The target is the gamma-butyrobetaine hydroxylase-like N-terminal domain-containing protein from Hyphomicrobiales.

Target sequence, possibly one domain of the protein: MGLQPQSTVDGPLFDANDAPEEIVVARGGRDFRMSWTDGSKAETGAEQLRLRCRCAWCTRARADGEFPNAFEDVAIVAIEPFGAHAAHIRFSDGHDRGIFPWTYLRGIATGAAEAAVRPRG

Starting nanobody, numbered sequentially rather than by an antibody scheme: QVQLVESGGGLVQAGGSLRLSCAASGRIPSNLFIGWFRQAPGKERDIVAAILWSTGRKYYADSVKGRFTISRDNAKNTVYLQMNSLKPEDTAVYYCNANKAILNTDGSGGSWGQGTQVTVSS

A model of the two together, with the target as the first chain:
């Protein structure tokens, strides 16, 4: 039934230090830039987030070899706090199960997070 | 529900500044974003900026980043939009909005003020 559970959400609200202090949204929700209090910045696109969604449905699709390798023209249509450390992100393709810890979003934007398709050929 | 009253609009020359205010009445939930959308004649309503009431974290549209600053005054239950370096393309009705999400591409949902006109002449 889904992803390995993230830590409980009993910490601070959406104001935890791992959340960005500022977000800039561009191109109708296709581009997403973040800034943190330590001066660091990162940017990514909606498709990159969609490709790296780790919800139970996406995890199962990858395990079954059925996960798409592209999401043409996908945009972020809503961003909502999810506990102290994550964002609930809804996408224009109707996918609304995306819970993205801020540290994971930062990793996607900096290239540290694994892509949706693993590099084994 | 939260009621919102905007003020501070007006006529200003390009390069000038204005400060919009949005006074909120009622109880403001901690997870609520209060912010601004704008609608120019013949155009769709666009997000401008929003601030998370509980923390003061800020969200901006790319087109205003660096020129507009959103802020809050907890004691007055008021959100401000400081608009500097105004351009004719900033001409619009500016609406205050309160919502649980910071991005809603059609501008629907939440509570809305009645709007305040900003006109930037060249």
């Amino acid at each position: 039934m889904g992803l390995q559970p993230q830590s409980t959400v009993d910490g601070p609200l959406f104001d935890a230090n791992d959340a960005p202090e500022e977000i800039v949204v561009a191109r109708g929700g296709r581009d997403f830039r973040m800034s943190w209090t330590d001066g660091s910045k990162a940017e990514t696109g909606a498709e990159q987030l969609r490709l790296r969604c780790r919800c139970a449905w996406c995890t199962r699709a990858r395990a079954d070899g059925e996960f798409p390798n592209a999401f043409e023209d996908v945009a972020i249509v809503a961003i909502e706090p999810f506990g102290a450390h994550a964002a609930h992100i809804r996408f224009s393709d109707g996918h609304d199960r995306g819970i993205f810890p801020w540290t994971y979003l930062r990793g996607i934007a900096t290239g540290a997070a694994e892509a949706a398709v693993r590099p084994r050929g | 529900q939260v009621q919102l009253v905007e003020s501070g609009g007006g006529l200003v020359q390009a390069g000038g500044s204005l400060r919009l205010s949005c006074a909120a009445s009622g109880r403001i939930p901690s997870n609520l974003f209060i912010g601004w959308f704008r609608q120019a004649p013949g155009k769709e309503r666009d997000i401008v900026a929003a601030i998370l009431w509980s923390t003061g974290r800020k969200y901006y549209a790319d087109s205003v980043k660096g020129r507009f600053t959103i802020s809050r005054d907890n004691a007055k239950n008021t959100v401000y939009l400081q608009m500097n370096s105004l351009k004719p393309e900033d001409t619009a009705v500016y609406y205050c909005n309160a919502n649980k999400a910071i991005l809603n591409t059609d501008g629907s949902g939440g509570s809305w003020g009645q709007g305040t006109q900003v006109t930037v002449s060249s």

All structures and binding effects described here are computed predictions, and none is a laboratory measurement.

In trial 1, R57M/I102L/N104L appears beneficial to predicted binding and becomes the incumbent, the design on which further substitutions are made. In the binder's CDR2, Arg57 hydrogen-bonds to the backbone of target Ala19 and Pro20. Met57 gives up those bonds but reaches target Ile23 and Trp102, a nonpolar patch that plausibly suits a flexible, uncharged side chain. In CDR3, Leu102 keeps the isoleucine's contacts with target Ile79, and Leu104 finds no lasting partner. The gain cannot be assigned to any one substitution.

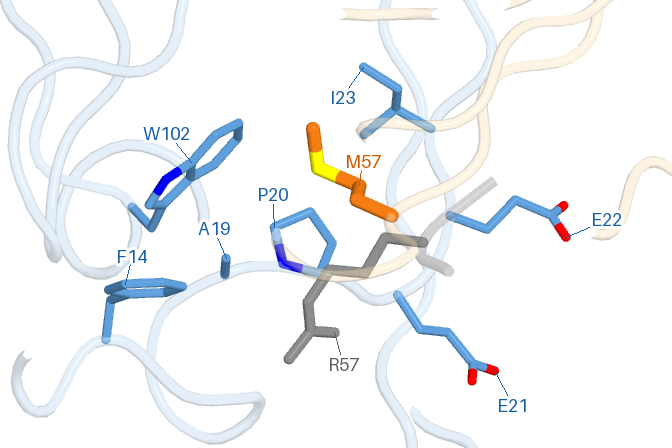
R57M near target Pro20, Ile23 and Trp102, with the old side chain in gray, the new one in orange and target residues in blue. Dashes in these pictures mark polar contacts in a single prediction; the text goes by what most predictions agree on, which may be fewer bonds.

Against the incumbent, L52I in trial 2 is predicted to leave binding about the same, and it is not kept. Binder Leu52 rests against target Pro81, whereas isoleucine, which branches closer to the backbone, only grazes it. Close packing here seems to contribute little.

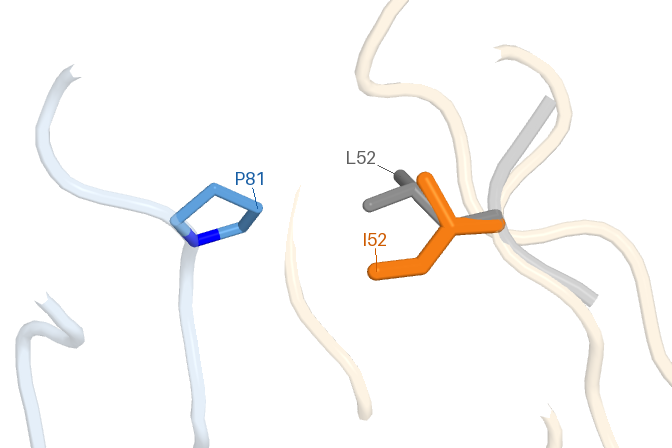
L52I beside target Pro81.

Flag on Y59D in trial 3: possible large loss of predicted affinity, so the incumbent stands. Binder Tyr59 lies against target Ile23 and Val25, and with aspartate the nanobody can no longer be placed reliably. A short, charged side chain probably cannot cover these hydrophobic residues, and burying it would carry a desolvation cost.

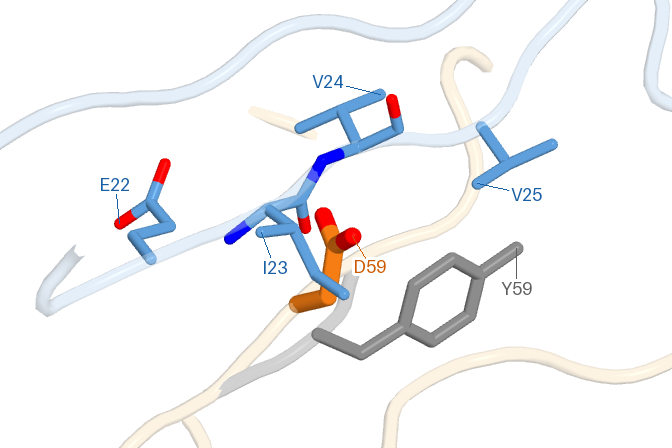
Y59D laid onto the earlier design's pose, with target Glu22 through Val25.

In trial 4, S54I/M57L/K100G appears detrimental to modelled binding and is dropped. Binder Leu57 still meets target Pro20, Glu21 and Trp102, but touches Glu22 where methionine reaches Ile23. Binder position 54 has no stable contact before or after, and position 100 stays at the fringe of target Glu80 and Pro81. The branched leucine may fit less well, or glycine may loosen CDR3.

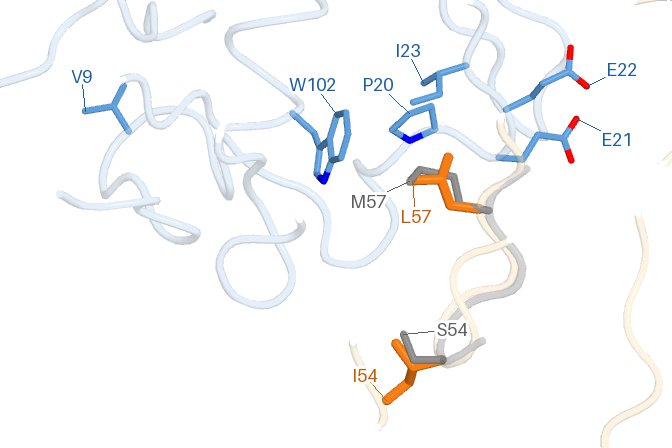
M57L and S54I with target Val9, Pro20, Glu22, Ile23 and Trp102.

Against the incumbent, S54P/Y59W/L102K in trial 5 is predicted to make a poorer binder and is set aside. Binder Trp59 keeps target Ile23 and Val25 and extends to Ile79. Binder Lys102, however, loses leucine's packing and backbone hydrogen bond with Ile79, lying instead against target Glu80 and near the like charge of Arg90. That is a plausible cause, although the bulkier Trp59 or the rigid, noncontacting Pro54 could contribute.

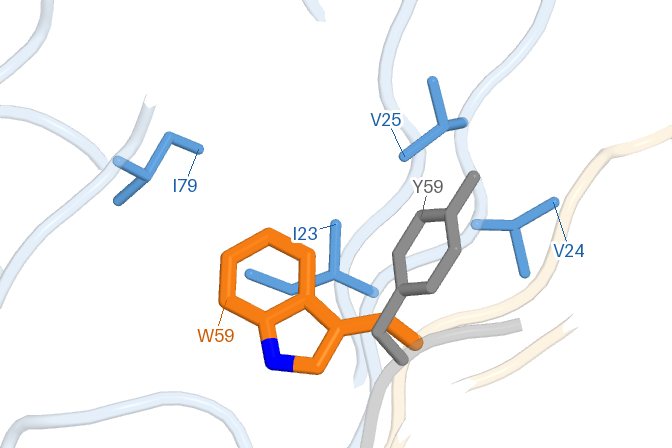
Y59W with target Ile23, Val24, Val25 and Ile79.

Flag on S54I in trial 6: possibly no effect on predicted affinity, and the incumbent stays. Neither serine nor isoleucine engages the target consistently. Because this substitution is neutral alone, the loss in trial 4 more likely comes from M57L, K100G or both.

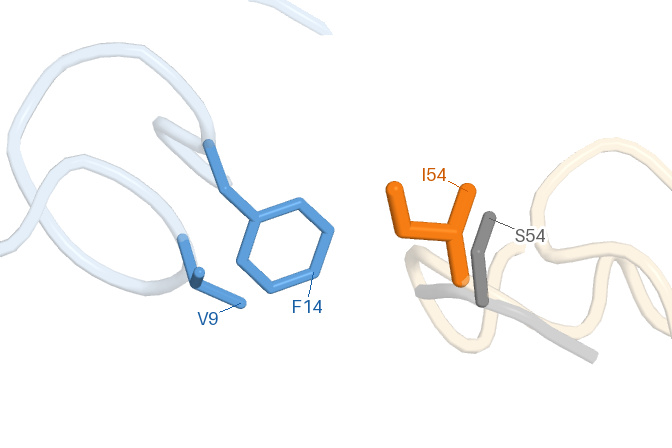
S54I with target Val9 and Phe14.

In trial 7, S54G/L103Y appears beneficial to computed binding, and both substitutions are carried forward. Binder Leu103 touches target Val25 and Ile76, while Tyr103 leans on Ala78 and hydrogen-bonds to Arg90. Binder Leu102 loses its packing against target Ile79 but keeps the backbone bond. Tyrosine's ring and hydroxyl may suit this mix of nonpolar and charged surface, though Gly54, without contacting the target, could also help by letting CDR2 turn more easily.

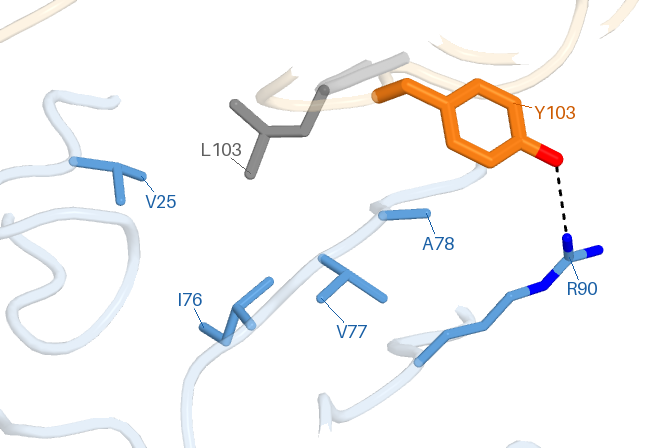
L103Y among target Val25, Ile76, Val77, Ala78 and Arg90.

Against the incumbent, N31D in trial 8 is predicted to leave binding essentially unchanged and is not adopted. Asn31 in the binder's CDR1 has no regular partner, and aspartate only brushes target Pro81. The new charge is probably too peripheral to matter.

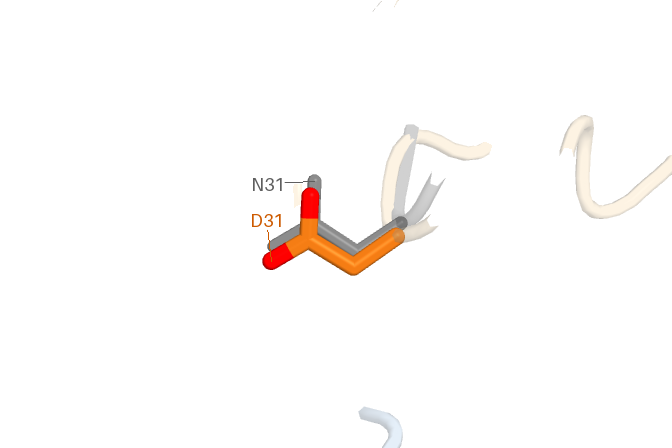
N31D, with no target residue close enough to be drawn.

Flag on L102Y in trial 9: possible large drop in predicted affinity, so leucine stays. Binder Tyr102 keeps the backbone bond to target Ile79 and adds packing against Ile23 and Ile79. Elsewhere, binder Tyr60 loses its backbone bond to target Val25, binder Ala101 leaves target Glu80, and binder Tyr103 loses its bond to target Arg90. The larger ring seems to gain local contact at the expense of the surrounding fit.

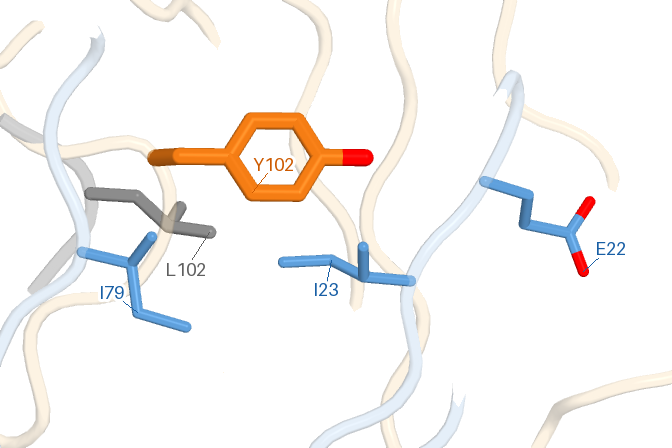
L102Y with target Glu22, Ile23 and Ile79.

In trial 10, M57W/K58W/L104V appears strongly detrimental to predicted binding and is discarded. In the incumbent, Met57 sits against target Pro20, Ile23 and Trp102, and Lys58 pairs its backbone with target Glu21 and Ile23. Binder Leu104 by now touches target Val25 and Val77, with a backbone bond to the latter. The variant has no dependable placement, so its contacts cannot be read. Adjacent tryptophans may crowd the paired strands, but the shorter Val104 could share the blame.

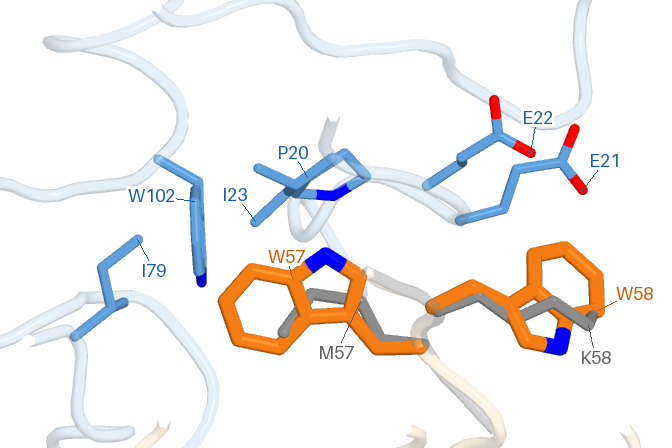
M57W and K58W laid onto the earlier design's pose, near target Pro20 through Ile23, Ile79 and Trp102.

Against the incumbent, F33Y/G56F/A101Q in trial 11 is predicted to weaken binding and is not kept. Binder Gln101 adds hydrogen bonds to target Glu80 and Arg90, while Tyr33 stays on target Pro81 and Phe56 only skims target Glu21. Binder Met57 loses target Ile23. The new polar bonds, which compete with water, may not repay that lost hydrophobic contact.

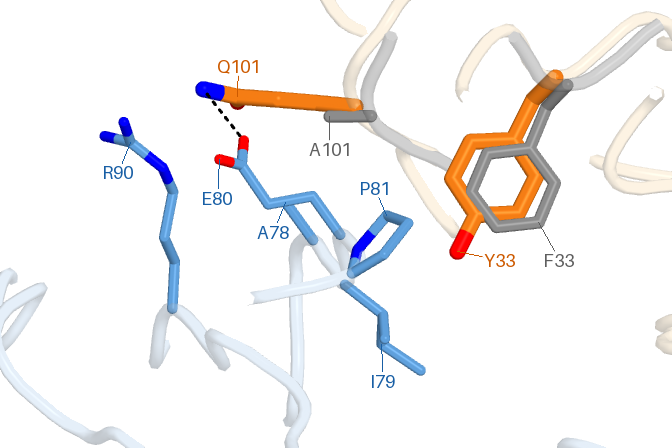
A101Q and F33Y with target Glu80, Pro81 and Arg90.

Flag on L52Q/T55S/G107P in trial 12: possible gain in predicted affinity, making this the new incumbent. Binder Gln52 touches target Pro81 more lightly than leucine does, and positions 55 and 107 have no persistent contact in either form. Binder Leu102 regains its packing against target Ile79. The contacts at the substituted positions do not explain the gain, though proline might steady CDR3.

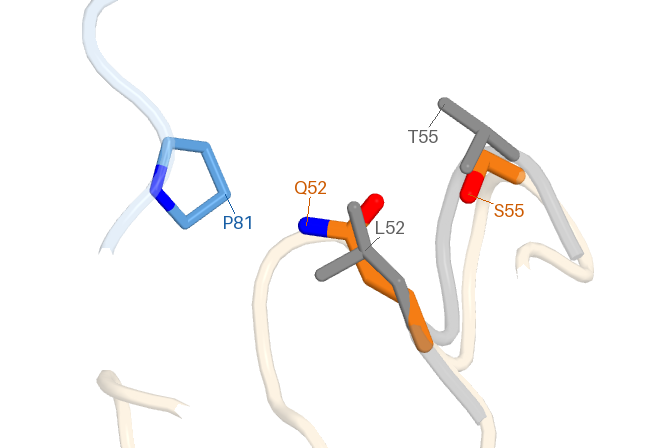
L52Q and T55S with target Pro81.

In trial 13, F33S appears beneficial to modelled binding and is carried forward. Binder Phe33 lies on target Pro81; serine gives up that contact, and the pose shifts. Binder Gln52 now settles on Pro81, Tyr59 reaches target Val24, and Lys100 meets target Glu80. Binder Tyr60 and Asp62 lose their backbone bonds to target Val25, and Leu102 trades packing against target Ile79 for Ile23 and Pro81. In this pose binder Tyr103 nestles against target Val25 and Ile76 through Ile79, with a backbone bond to Ile79. Removing the phenyl ring may free the nanobody to seat CDR3 more fully.

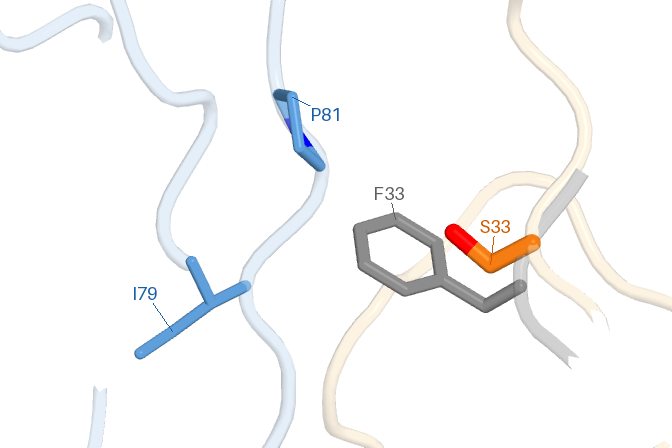
F33S with target Ile79 and Pro81.

Against the incumbent, Q52R/Y103K in trial 14 is predicted to make a much poorer binder and is rejected. Binder Arg52 retains target Pro81, but Lys103 loses tyrosine's broad packing and backbone bond and brings a positive charge near target Arg90. The pose shifts, restoring the backbone bonds to target Val25 while separating binder Leu102 from target Ile23. Lost packing and repulsion at position 103 are likely causes, although the substitutions are not separated here.

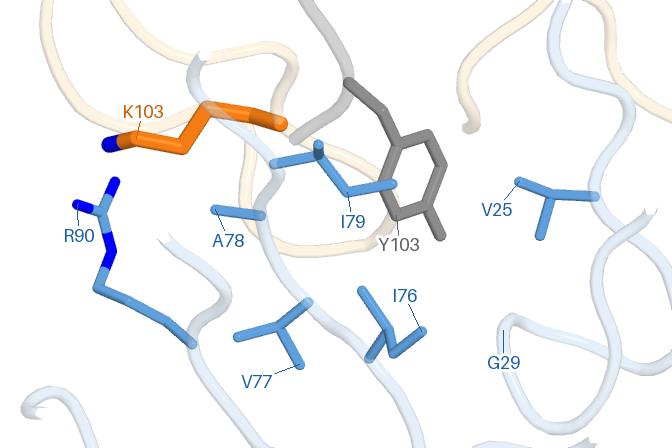
Y103K with target Val25, Ile76 through Ile79 and Arg90.

Flag on Y59H/Y103F in trial 15: possibly no change in predicted affinity, so both tyrosines remain. Binder His59 keeps target Ile23, Val24 and Val25 and adds a hydrogen bond to the Ile23 backbone. Binder Phe103 reproduces tyrosine's contacts. In this pose, the rings seem to matter more than their hydroxyls.

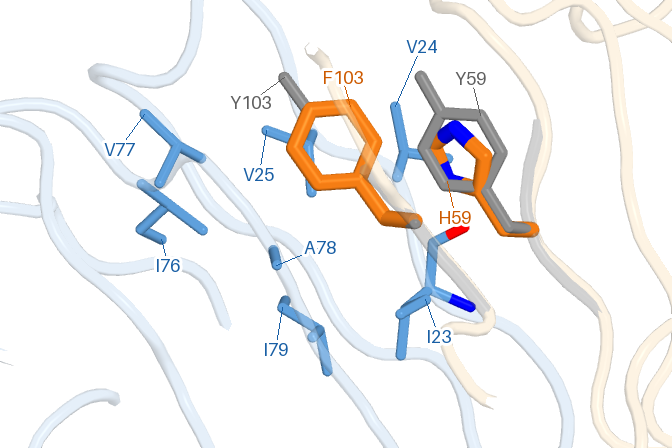
Y103F and Y59H with target Ile23 through Val25 and Ile76 through Ile79.

In trial 16, G56E/Y103D/T105D appears strongly detrimental to computed binding and is dropped. Binder Asp103 forms a salt bridge with target Arg90 but gives up the ring's packing and the backbone bond to Ile79. Binder Asp105 still touches target Val77 but loses threonine's backbone bond to it, Glu56 hardly meets target Glu21, and the pose shifts. The salt bridge apparently cannot make up for what CDR3 loses.

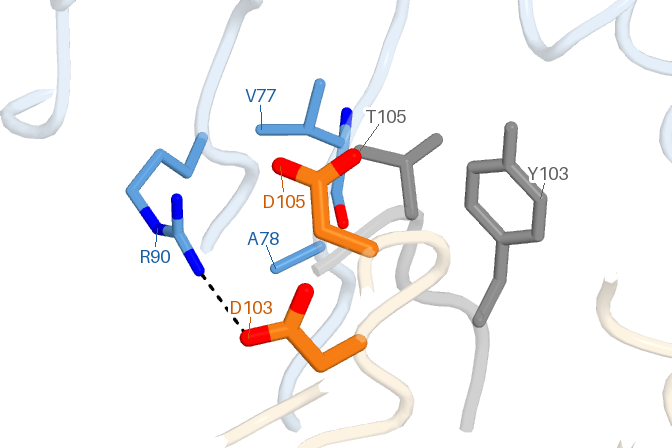
Y103D and T105D with target Val77, Ala78 and Arg90, the old binder laid onto the new pose.

Against the incumbent, Y103T in trial 17 is predicted to leave a far weaker binder and is not kept. Binder Thr103 makes only glancing contact with target Val77, Ala78 and Arg90. The pose shifts as in trial 14, and the backbone bonds to target Val25 return without rescuing it. This lone, uncharged substitution suggests that losing the ring could by itself account for much of the loss in trials 14 and 16.

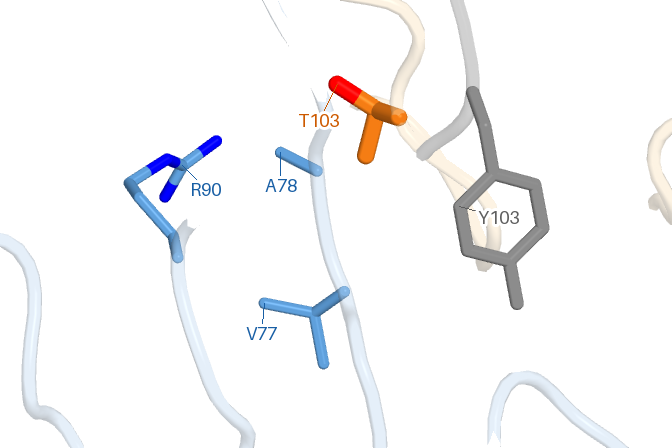
Y103T with target Val77, Ala78 and Arg90, the old binder laid onto the new pose.

The best design overall comes from trial 13 and is predicted to bind far better than the starting nanobody. It carries F33S/L52Q/S54G/T55S/R57M/I102L/L103Y/N104L/G107P.

Final sequence: QVQLVESGGGLVQAGGSLRLSCAASGRIPSNLSIGWFRQAPGKERDIVAAIQWGSGMKYYADSVKGRFTISRDNAKNTVYLQMNSLKPEDTAVYYCNANKALYLTDPSGGSWGQGTQVTVSS

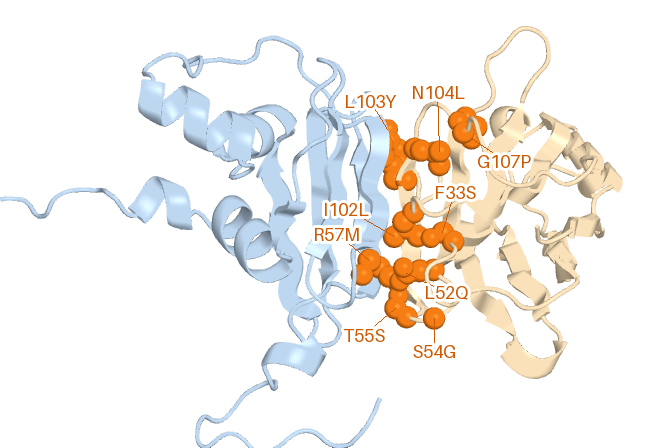
The whole final complex, with the target in pale blue, the binder in pale orange and side chains that differ from the start as orange spheres.

The predictions favor a binder that pairs its backbone with two target strands and covers their hydrophobic side chains. Binder Lys58 and Tyr60 pair along target Glu21 to Ile23, while binder Leu102, Tyr103 and Thr105 pair along target Val77 to Ile79. Framework Asp62 and Lys65 form salt bridges with target Arg33 and Glu22, respectively, although no trial tests them.

In the final pose, the clearest preference is an aromatic ring at binder position 103, either tyrosine or phenylalanine, against target Val25 and Ile76 through Ile79. Binder position 59 favors a moderately sized ring, tyrosine or histidine, over target Ile23 through Val25. Leucine suits binder position 102, and a small serine is preferred to phenylalanine at 33. Methionine at 57 appears to suit target Trp102, though that evidence comes only from combined substitutions.

The predictions argue against aspartate at binder position 59, tyrosine and probably lysine at 102, small or charged residues at 103, and possibly paired tryptophans at 57 and 58. The single substitutions at 31, 52 and 54 make little difference. An added hydrogen bond or salt bridge is not expected to improve binding here when it comes at the cost of hydrophobic packing.